Substitutions in a minibinder against a TusE/DsrC/DsvC family sulfur relay protein

The target was a TusE/DsrC/DsvC family sulfur relay protein from Gammaproteobacteria.

Target sequence: MPDITKQIRNPETSSPETLDQQHDMAGWNRETGERVAAEEGVTMTDAHWEVVDFLRRHYLEHGPASSGRELAKALDEAFSGHGGSRYLHQLFIKGPVAQGSRIGGLPVPPYTEDESFGSAM

Starting minibinder sequence: SAELRRFFLLLRMTLNTPSHIKIAEKSPEFRRIKDELDRLAKQATPGAKRRAAELLERMLKAAAPHKDSIVEHDIRELLKKARQ

Predicted complex (target, then binder):
């Protein structure tokens, strides 16, 4: 029989002691996010990290979004006090959903970046 | 349970965003509540979730003078989840 100390009790999550480690060992941390941001010409500020952190929490709670529209609506609601979509596009010129997801190491949802000219969601 | 662990992971991620940290730097009451919530997240029990709901209600009141819509939204969402 396998050693019970190596057995995973819950296939969805690990024990509380490993939550931070599991989060980092998913291959993402702030350093990797900054690398992606630099590749896209984004200088990250606390405001940018607030958005990326929101998207990562949304993914944890709901899984992959079914559409870019779903994330855009969730972001607009959460950031409405700062101006919603206008504020978010000032932070992420190419689209808060698309850029925020990439910087956050998350899949970009369907219908976020069609052949539309310029910005995306 | 997996649901409890997810709740407390969401709690920890939310409370350690820049907006929450900035209020905790300005408000000793908010900071004390945040510290207790961080401690409860290590327990991750049903009792800790019930206590977290009580603390989140107090945290929302402590946040109100700062007029931070992001923080207020985040706390309200956590309260909904704590009461489920």
């Amino acid at each position: 029989m396998p050693d019970i100390t190596k057995q995973i009790r819950n296939p969805e999550t690990s024990s509380p002691e490993t939550l931070d480690q599991q989060h980092d060992m998913a291959g993402w941390n702030r350093e990797t996010g900054e690398r992606v941001a630099a590749e896209e010409g984004v200088t990250m500020t606390d405001a940018h990290w607030e958005v990326v952190d929101f998207l990562r929490r949304h993914y944890l709670e709901h899984g992959p979004a079914s559409s870019g529209r779903e994330l855009a609506k969730a972001l607009d609601e959460a950031f409405s006090g700062h101006g919603g979509s206008r504020y978010l596009h000032q932070l992420f010129i190419k689209g808060p959903v698309a850029q925020g997801s990439r910087i956050g190491g998350l899949p970009v949802p369907p219908y976020t970046e069609d052949e539309s000219f310029g910005s995306a969601m | 349970s997996a649901e409890l662990r997810r709740f407390f992971l969401l709690l920890r991620m939310t409370l350690n965003t820049p907006s929450h940290i900035k209020i905790a730097e300005k408000s000793p009451e908010f900071r004390r509540i945040k510290d207790e919530l961080d401690r409860l997240a290590k327990q991750a029990t049903p009792g800790a979730k019930r206590r977290a709901a009580e603390l989140l209600e107090r945290m929302l009141k402590a946040a109100a003078p700062h007029k931070d819509s992001i923080v207020e939204h985040d706390i309200r969402e956590l309260l909904k989840k704590a009461r489920q």

No affinity was measured, and all structures and outcomes here are computed predictions.

The first mutant changed the binder's R to K at position 6, in helix 1, and was predicted to be advantageous. Both side chains only grazed target L60 and E61, so the contacts did not explain the gain, although the binder shifted. This became the best design so far, the parent and comparison for each following mutant until another improved on it.

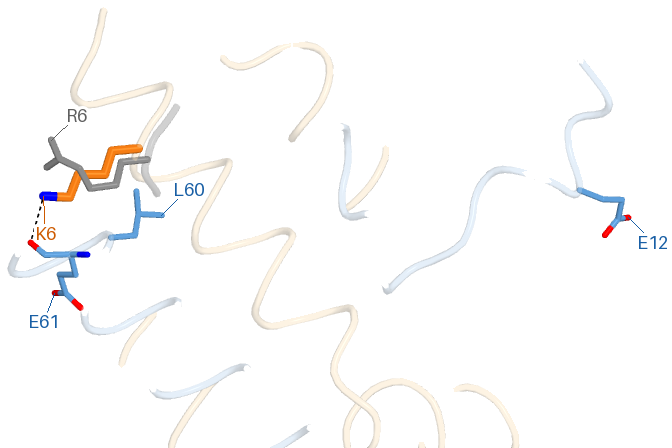
R to K at position 6, with the old side chain gray, the new one orange, and target E12, L60 and E61 blue. These views use one predicted model apiece and draw its polar contacts as dashes; some don't hold up in repeat predictions, and the text doesn't count them.

Changing L to Y at position 10 was predicted to be damaging. Leucine had rested against target R57, L60 and E61, whereas tyrosine kept only L60, and binder M13 lost target R56. The larger ring probably fitted poorly between helix 1 and the target helix.

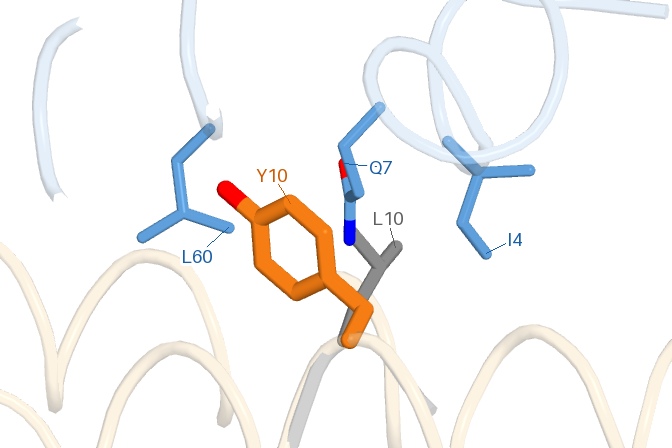
L to Y at position 10, overlaid near target I4, Q7 and L60.

The next mutant combined K to E at position 22, I to M at position 70 and D to S at position 74, and was predicted to be severely damaging. Salt bridges from binder K22 to target D46 and from binder D74 to target R57 disappeared. Position 70, in helix 5, left target E50, F79 and H82 for R57. Any of these losses could have contributed.

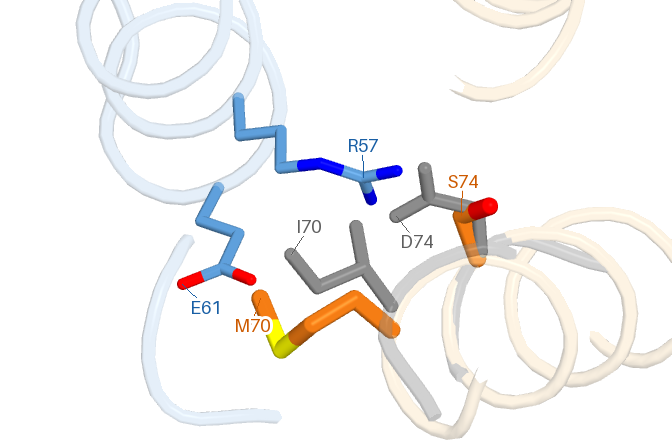
I to M at position 70 and D to S at position 74, overlaid near target R57 and E61.

Together, K to R at position 6, L to T at position 10 and R to H at position 12 were predicted to be very damaging. Binder L10 had lain against target R57, L60 and E61, and binder R12 had formed a salt bridge with target D20. The mutant could not be placed reliably, so its contacts were unknown.

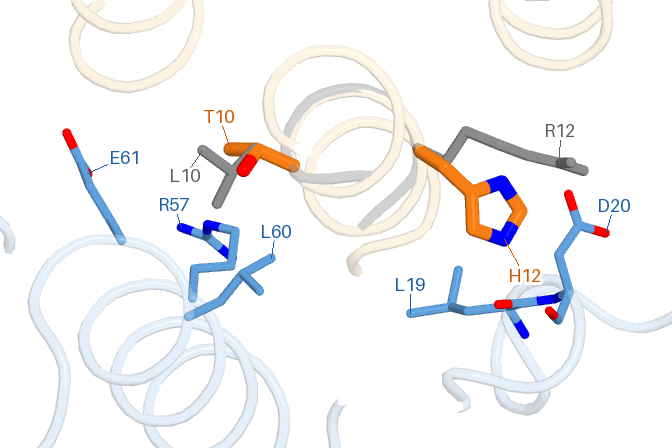
L to T at position 10 and R to H at position 12, overlaid near target D20, R57, L60 and E61.

In helix 2, I to V at position 21 was predicted to be damaging. Isoleucine had made no consistent target contact, and valine only brushed target R30. The binder shifted, and its M13 traded packing against target R56 for a backbone hydrogen bond, suggesting an indirect effect.

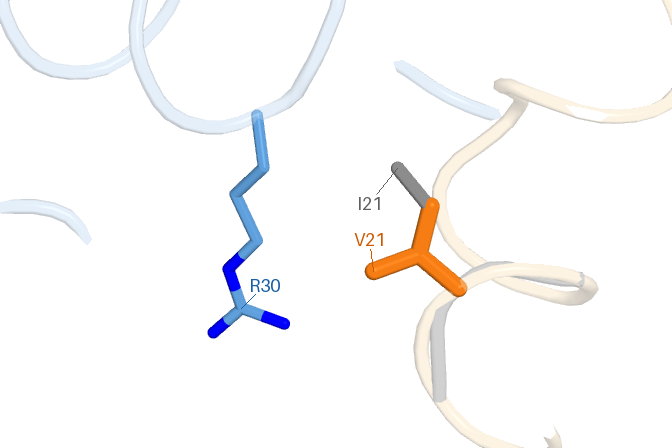
I to V at position 21, overlaid near target R30.

A mutant with L to D at position 10, P to F at position 18 and K to R at position 81 was predicted to be highly damaging. No dependable model of the complex emerged. Aspartate might have been repelled by target E61, but the other substitutions also replaced contacting residues: binder P18 had rested on target D46, and binder K81 had paired with target E61.

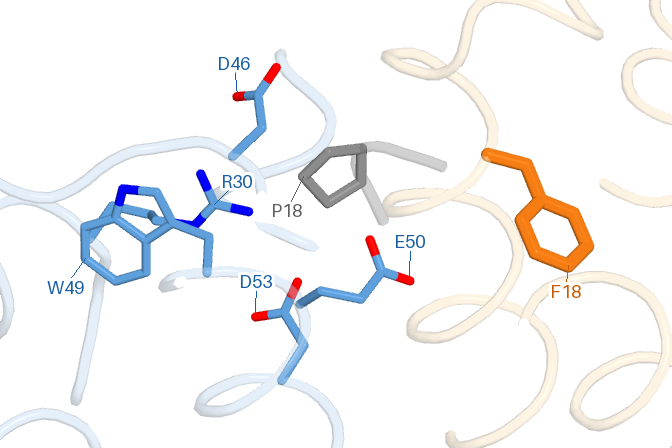
P to F at position 18, overlaid near target D46, W49 and E50.

The substitution S to N at position 69, in helix 5, was predicted to be damaging. Serine had skimmed target G81 and H82, while asparagine lay against G81 and hydrogen-bonded to its backbone. The binder also shifted and its M13 lost target M25, which may have outweighed the new bond.

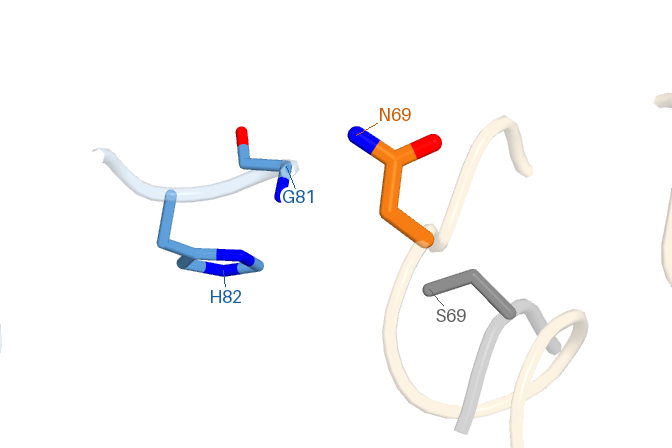
S to N at position 69, beside target G81 and H82.

Made alone, R to H at position 12 was predicted to be advantageous. The salt bridge to target D20 vanished with no steady contact in its place. As the binder moved, its H73 gained target E77 and its M13 lost target M25, so the benefit may have come from overall seating. This mutant became the best design so far.

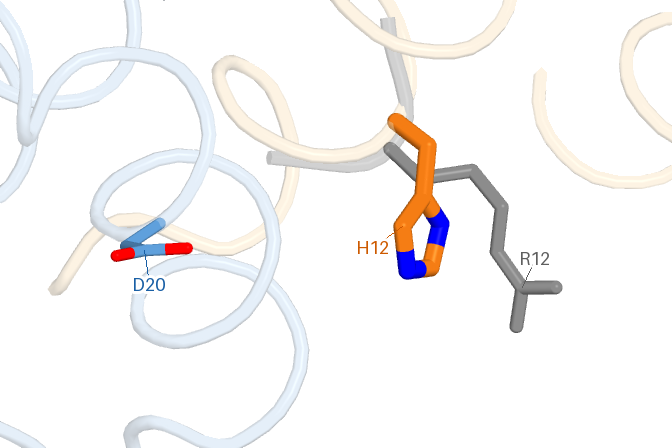
R to H at position 12, beside target D20.

Near the start of helix 1, A to K at position 2 was predicted to be tolerated, with no real change. Lysine reached target S15, where alanine had made no lasting contact. Touching that loop apparently added little, and the substitution was not kept.

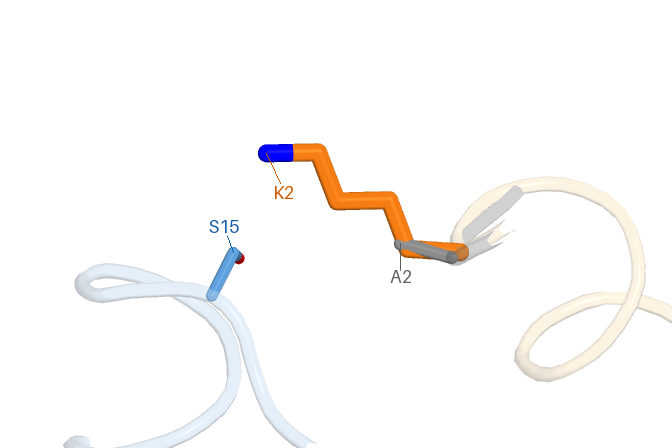
A to K at position 2, overlaid near target S15.

Combining L to F at position 9, T to L at position 14 and H to F at position 73 was predicted to be severely damaging. The original residues had contacted target L60, target R57, and target E77 and A78, respectively. Leucine lacks the hydroxyl to replace threonine's hydrogen bond to R57, but the mutant's placement was too uncertain to identify a cause.

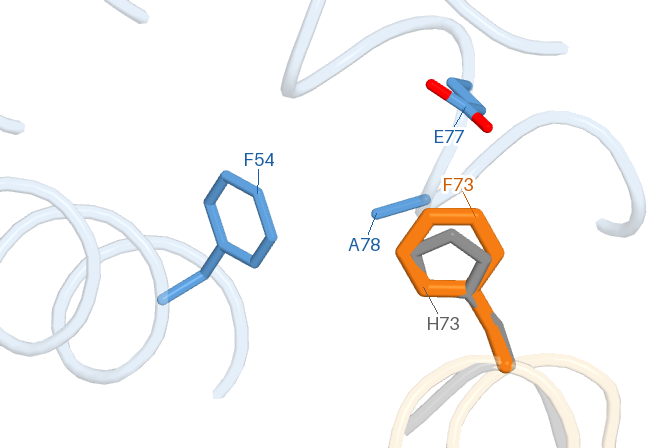
H to F at position 73, overlaid near target F54, E77 and A78.

Another mutant joined L to I at position 10, I to L at position 70 and D to N at position 74, and was predicted to be advantageous. Binder I10 kept target L60 and E61 but lost R57, and binder L70 kept target E50 and F79 while exchanging H82 for A78. Binder N74 only grazed target F54 and R57, giving up the salt bridge to R57 but removing a negative charge near target E50. Relief of that repulsion or better hydrophobic fit may have helped. All three substitutions were carried forward in the best design so far.

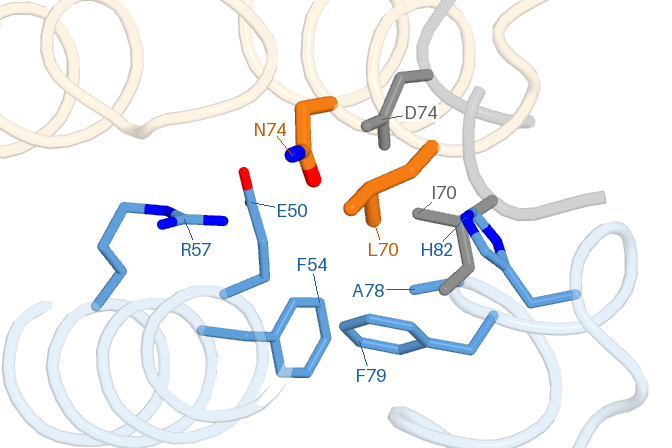
I to L at position 70 and D to N at position 74, near target E50, R57, A78 and F79.

In helix 3, K to V at position 42 was predicted to be tolerated but neutral, and was not adopted. Valine lost lysine's contact with target P16, which therefore seemed dispensable.

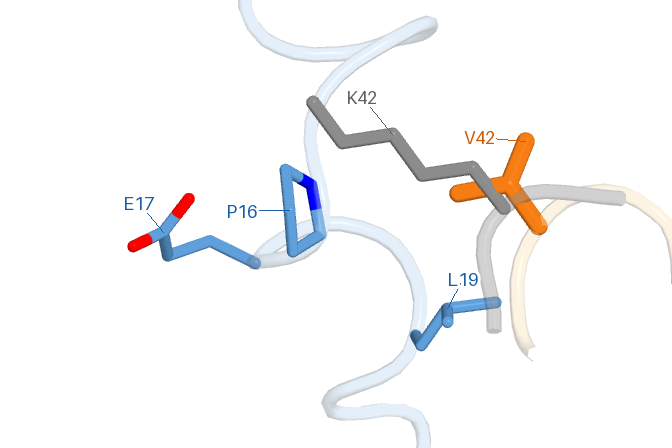
K to V at position 42, near target P16, E17 and L19.

The set of R to E at position 5, T to V at position 14 and H to Y at position 73 was predicted to be tolerated without gain, and was set aside. Position 5 still had no steady target contact, and tyrosine preserved the contacts with target E77 and A78. Valine, shaped much like threonine, replaced the hydrogen bond to target R57 with packing.

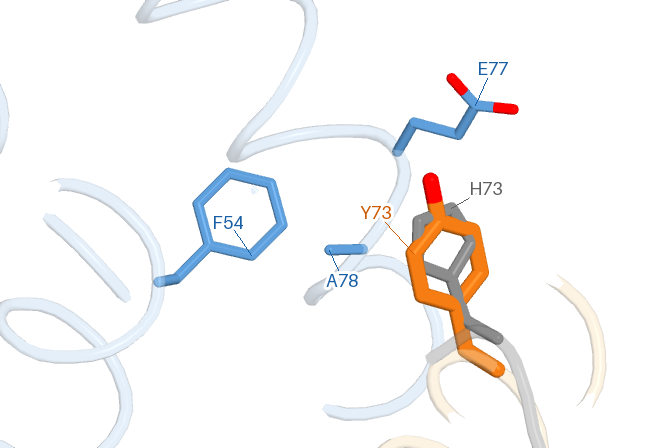
H to Y at position 73, near target F54, E77 and A78.

Changing R to Y at position 5 was predicted to be tolerated, making little difference. Unlike arginine, tyrosine settled against target N10, T13 and Q22 as the binder shifted. The added contact brought no evident benefit, and arginine stayed.

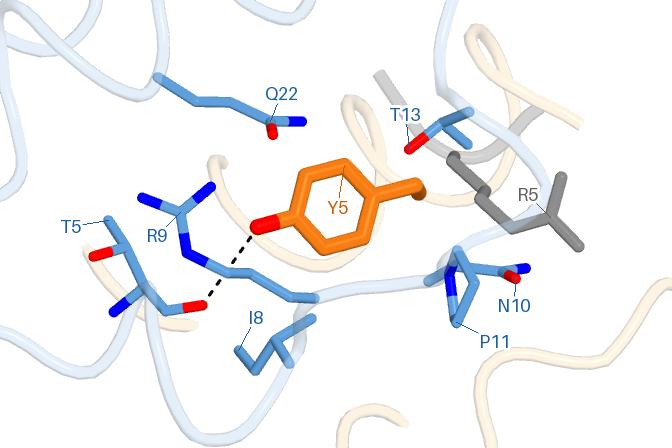
R to Y at position 5, near target N10, T13 and Q22.

With L to F at position 9, K to M at position 42 and N to D at position 74, the predicted effect was damaging. The binder sat differently, with position 9 leaving target L60 for Q22 and A26, and position 42 leaving target P16 to brush H23. Aspartate restored the salt bridge to target R57, but that did not make up for the combined changes.

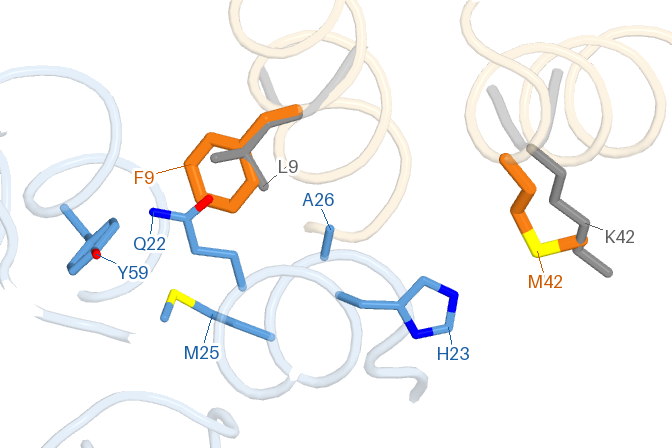
L to F at position 9 and K to M at position 42, overlaid near target Q22, H23 and A26.

A mutant carrying I to V at position 10, Q to L at position 43 and L to N at position 70 was predicted to be very damaging. Its contacts could not be modelled reliably. Binder Q43 had no steady target partner, whereas binder L70 had covered target E50, A78 and F79. A polar amide on that partly hydrophobic patch was a plausible cause, as was a shorter side chain against target L60.

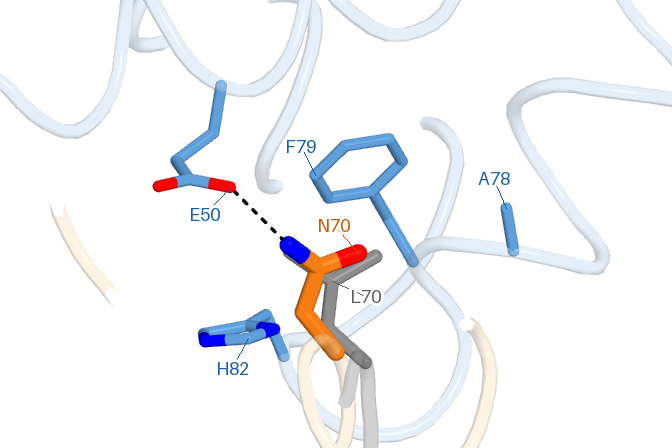
L to N at position 70, near target E50, A78, F79 and H82.

Introducing K to I at position 6, P to R at position 18 and L to Y at position 70 was predicted to be highly damaging. In the best design so far, binder K6 now lay against target L60 and hydrogen-bonded to the backbone of E61, while binder P18 rested on target D46 and E50. Losing that bond or crowding positions 18 and 70 might have been responsible, but no trustworthy complex was available to show it.

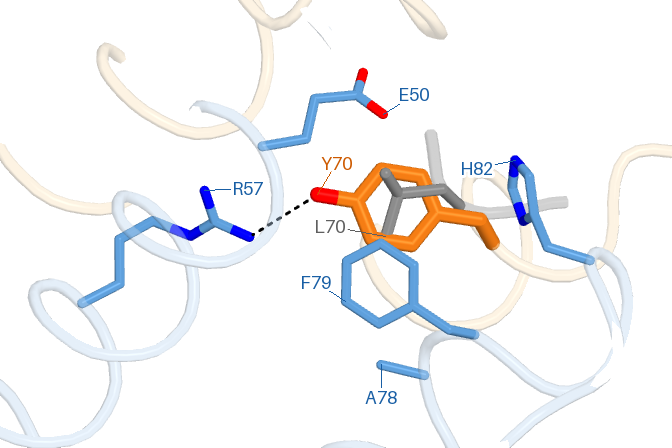
L to Y at position 70, near target E50, R57, A78 and F79.

On its own, P to K at position 18 was predicted to be damaging. Lysine kept target D46 but lost E50, and formed a salt bridge with neither. Compact, rigid proline at the start of helix 2 probably suited this acidic surface better than a flexible positive side chain.

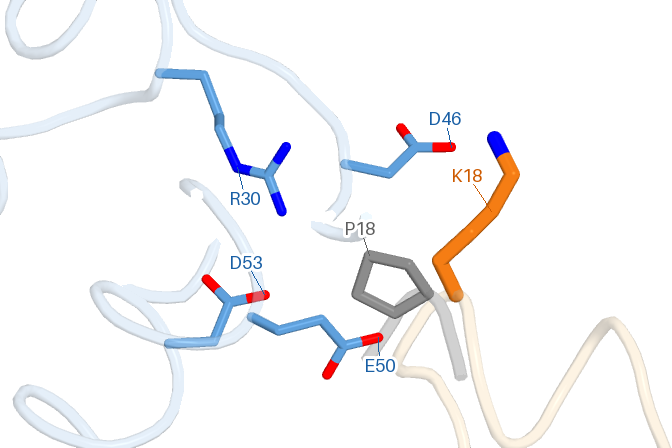
P to K at position 18, near target D46, E50 and D53.

The substitution L to V at position 9 was predicted to be tolerated, with essentially no change, and was not retained. The shorter valine barely reached target L60, suggesting that leucine's closer contact was not essential.

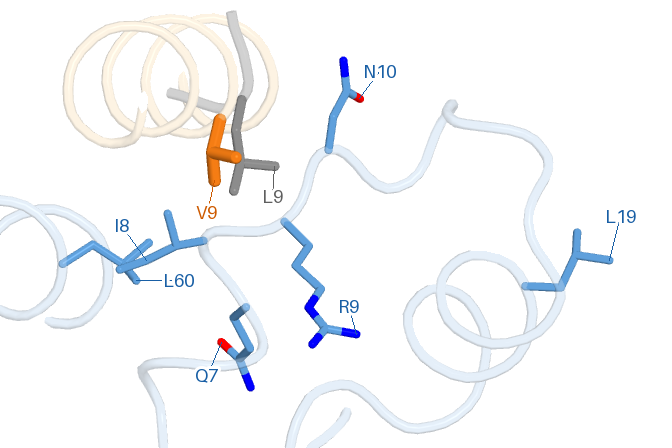
L to V at position 9, near target I8, L19 and L60.

The best design overall carried R to K at position 6, L to I at position 10, R to H at position 12, I to L at position 70 and D to N at position 74. It was predicted to be far better than the starting design, with a confidently modelled interface.

Final sequence: SAELRKFFLILHMTLNTPSHIKIAEKSPEFRRIKDELDRLAKQATPGAKRRAAELLERMLKAAAPHKDSLVEHNIRELLKKARQ

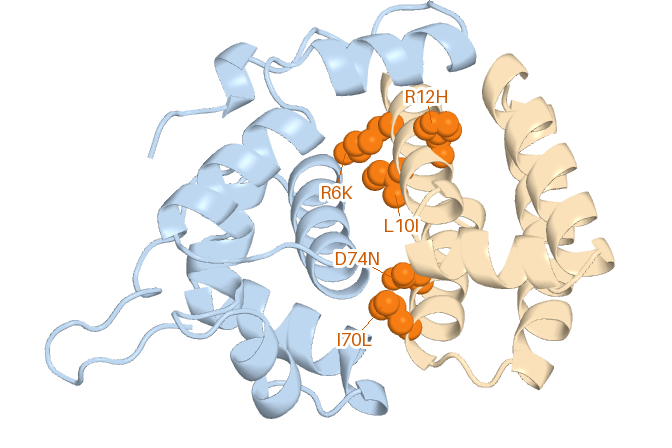
The final complex, with the target pale blue, the binder pale orange and the substituted side chains as orange spheres.

Overall, the predictions favored an interface carried by binder helices 1, 2 and 5. In helix 1, they favored a medium aliphatic residue, isoleucine or leucine, at position 10 against target L60 and E61, with lysine at position 6 alongside. Binder M13 lay against target H23, R56 and R57, and a small branched residue at position 14 met R57. Histidine was preferred at position 12 and hydrogen-bonded to target D20 in the final model.

In helix 2, the favored design met target D46 and E50 with proline at position 18, a hydrogen-bonding serine at 19 and a salt-bridging lysine at 22, although only proline was probed alone. In helix 5, it placed leucine at position 70 on target E50, A78 and F79, a ring at 73 on target E77 and A78, neutral asparagine at 74, and lysine at 81 against target E61.

The predictions argued against tyrosine at binder position 10, lysine at 18, valine at 21 and asparagine at 69. Less certainly, because they appeared only in combinations, they disfavored small polar residues at 10, an acid at 22, and methionine, asparagine or tyrosine at 70. Extra contacts from positions 2 and 5 brought no predicted gain, and close fit appeared to matter more than added salt bridges or hydrogen bonds.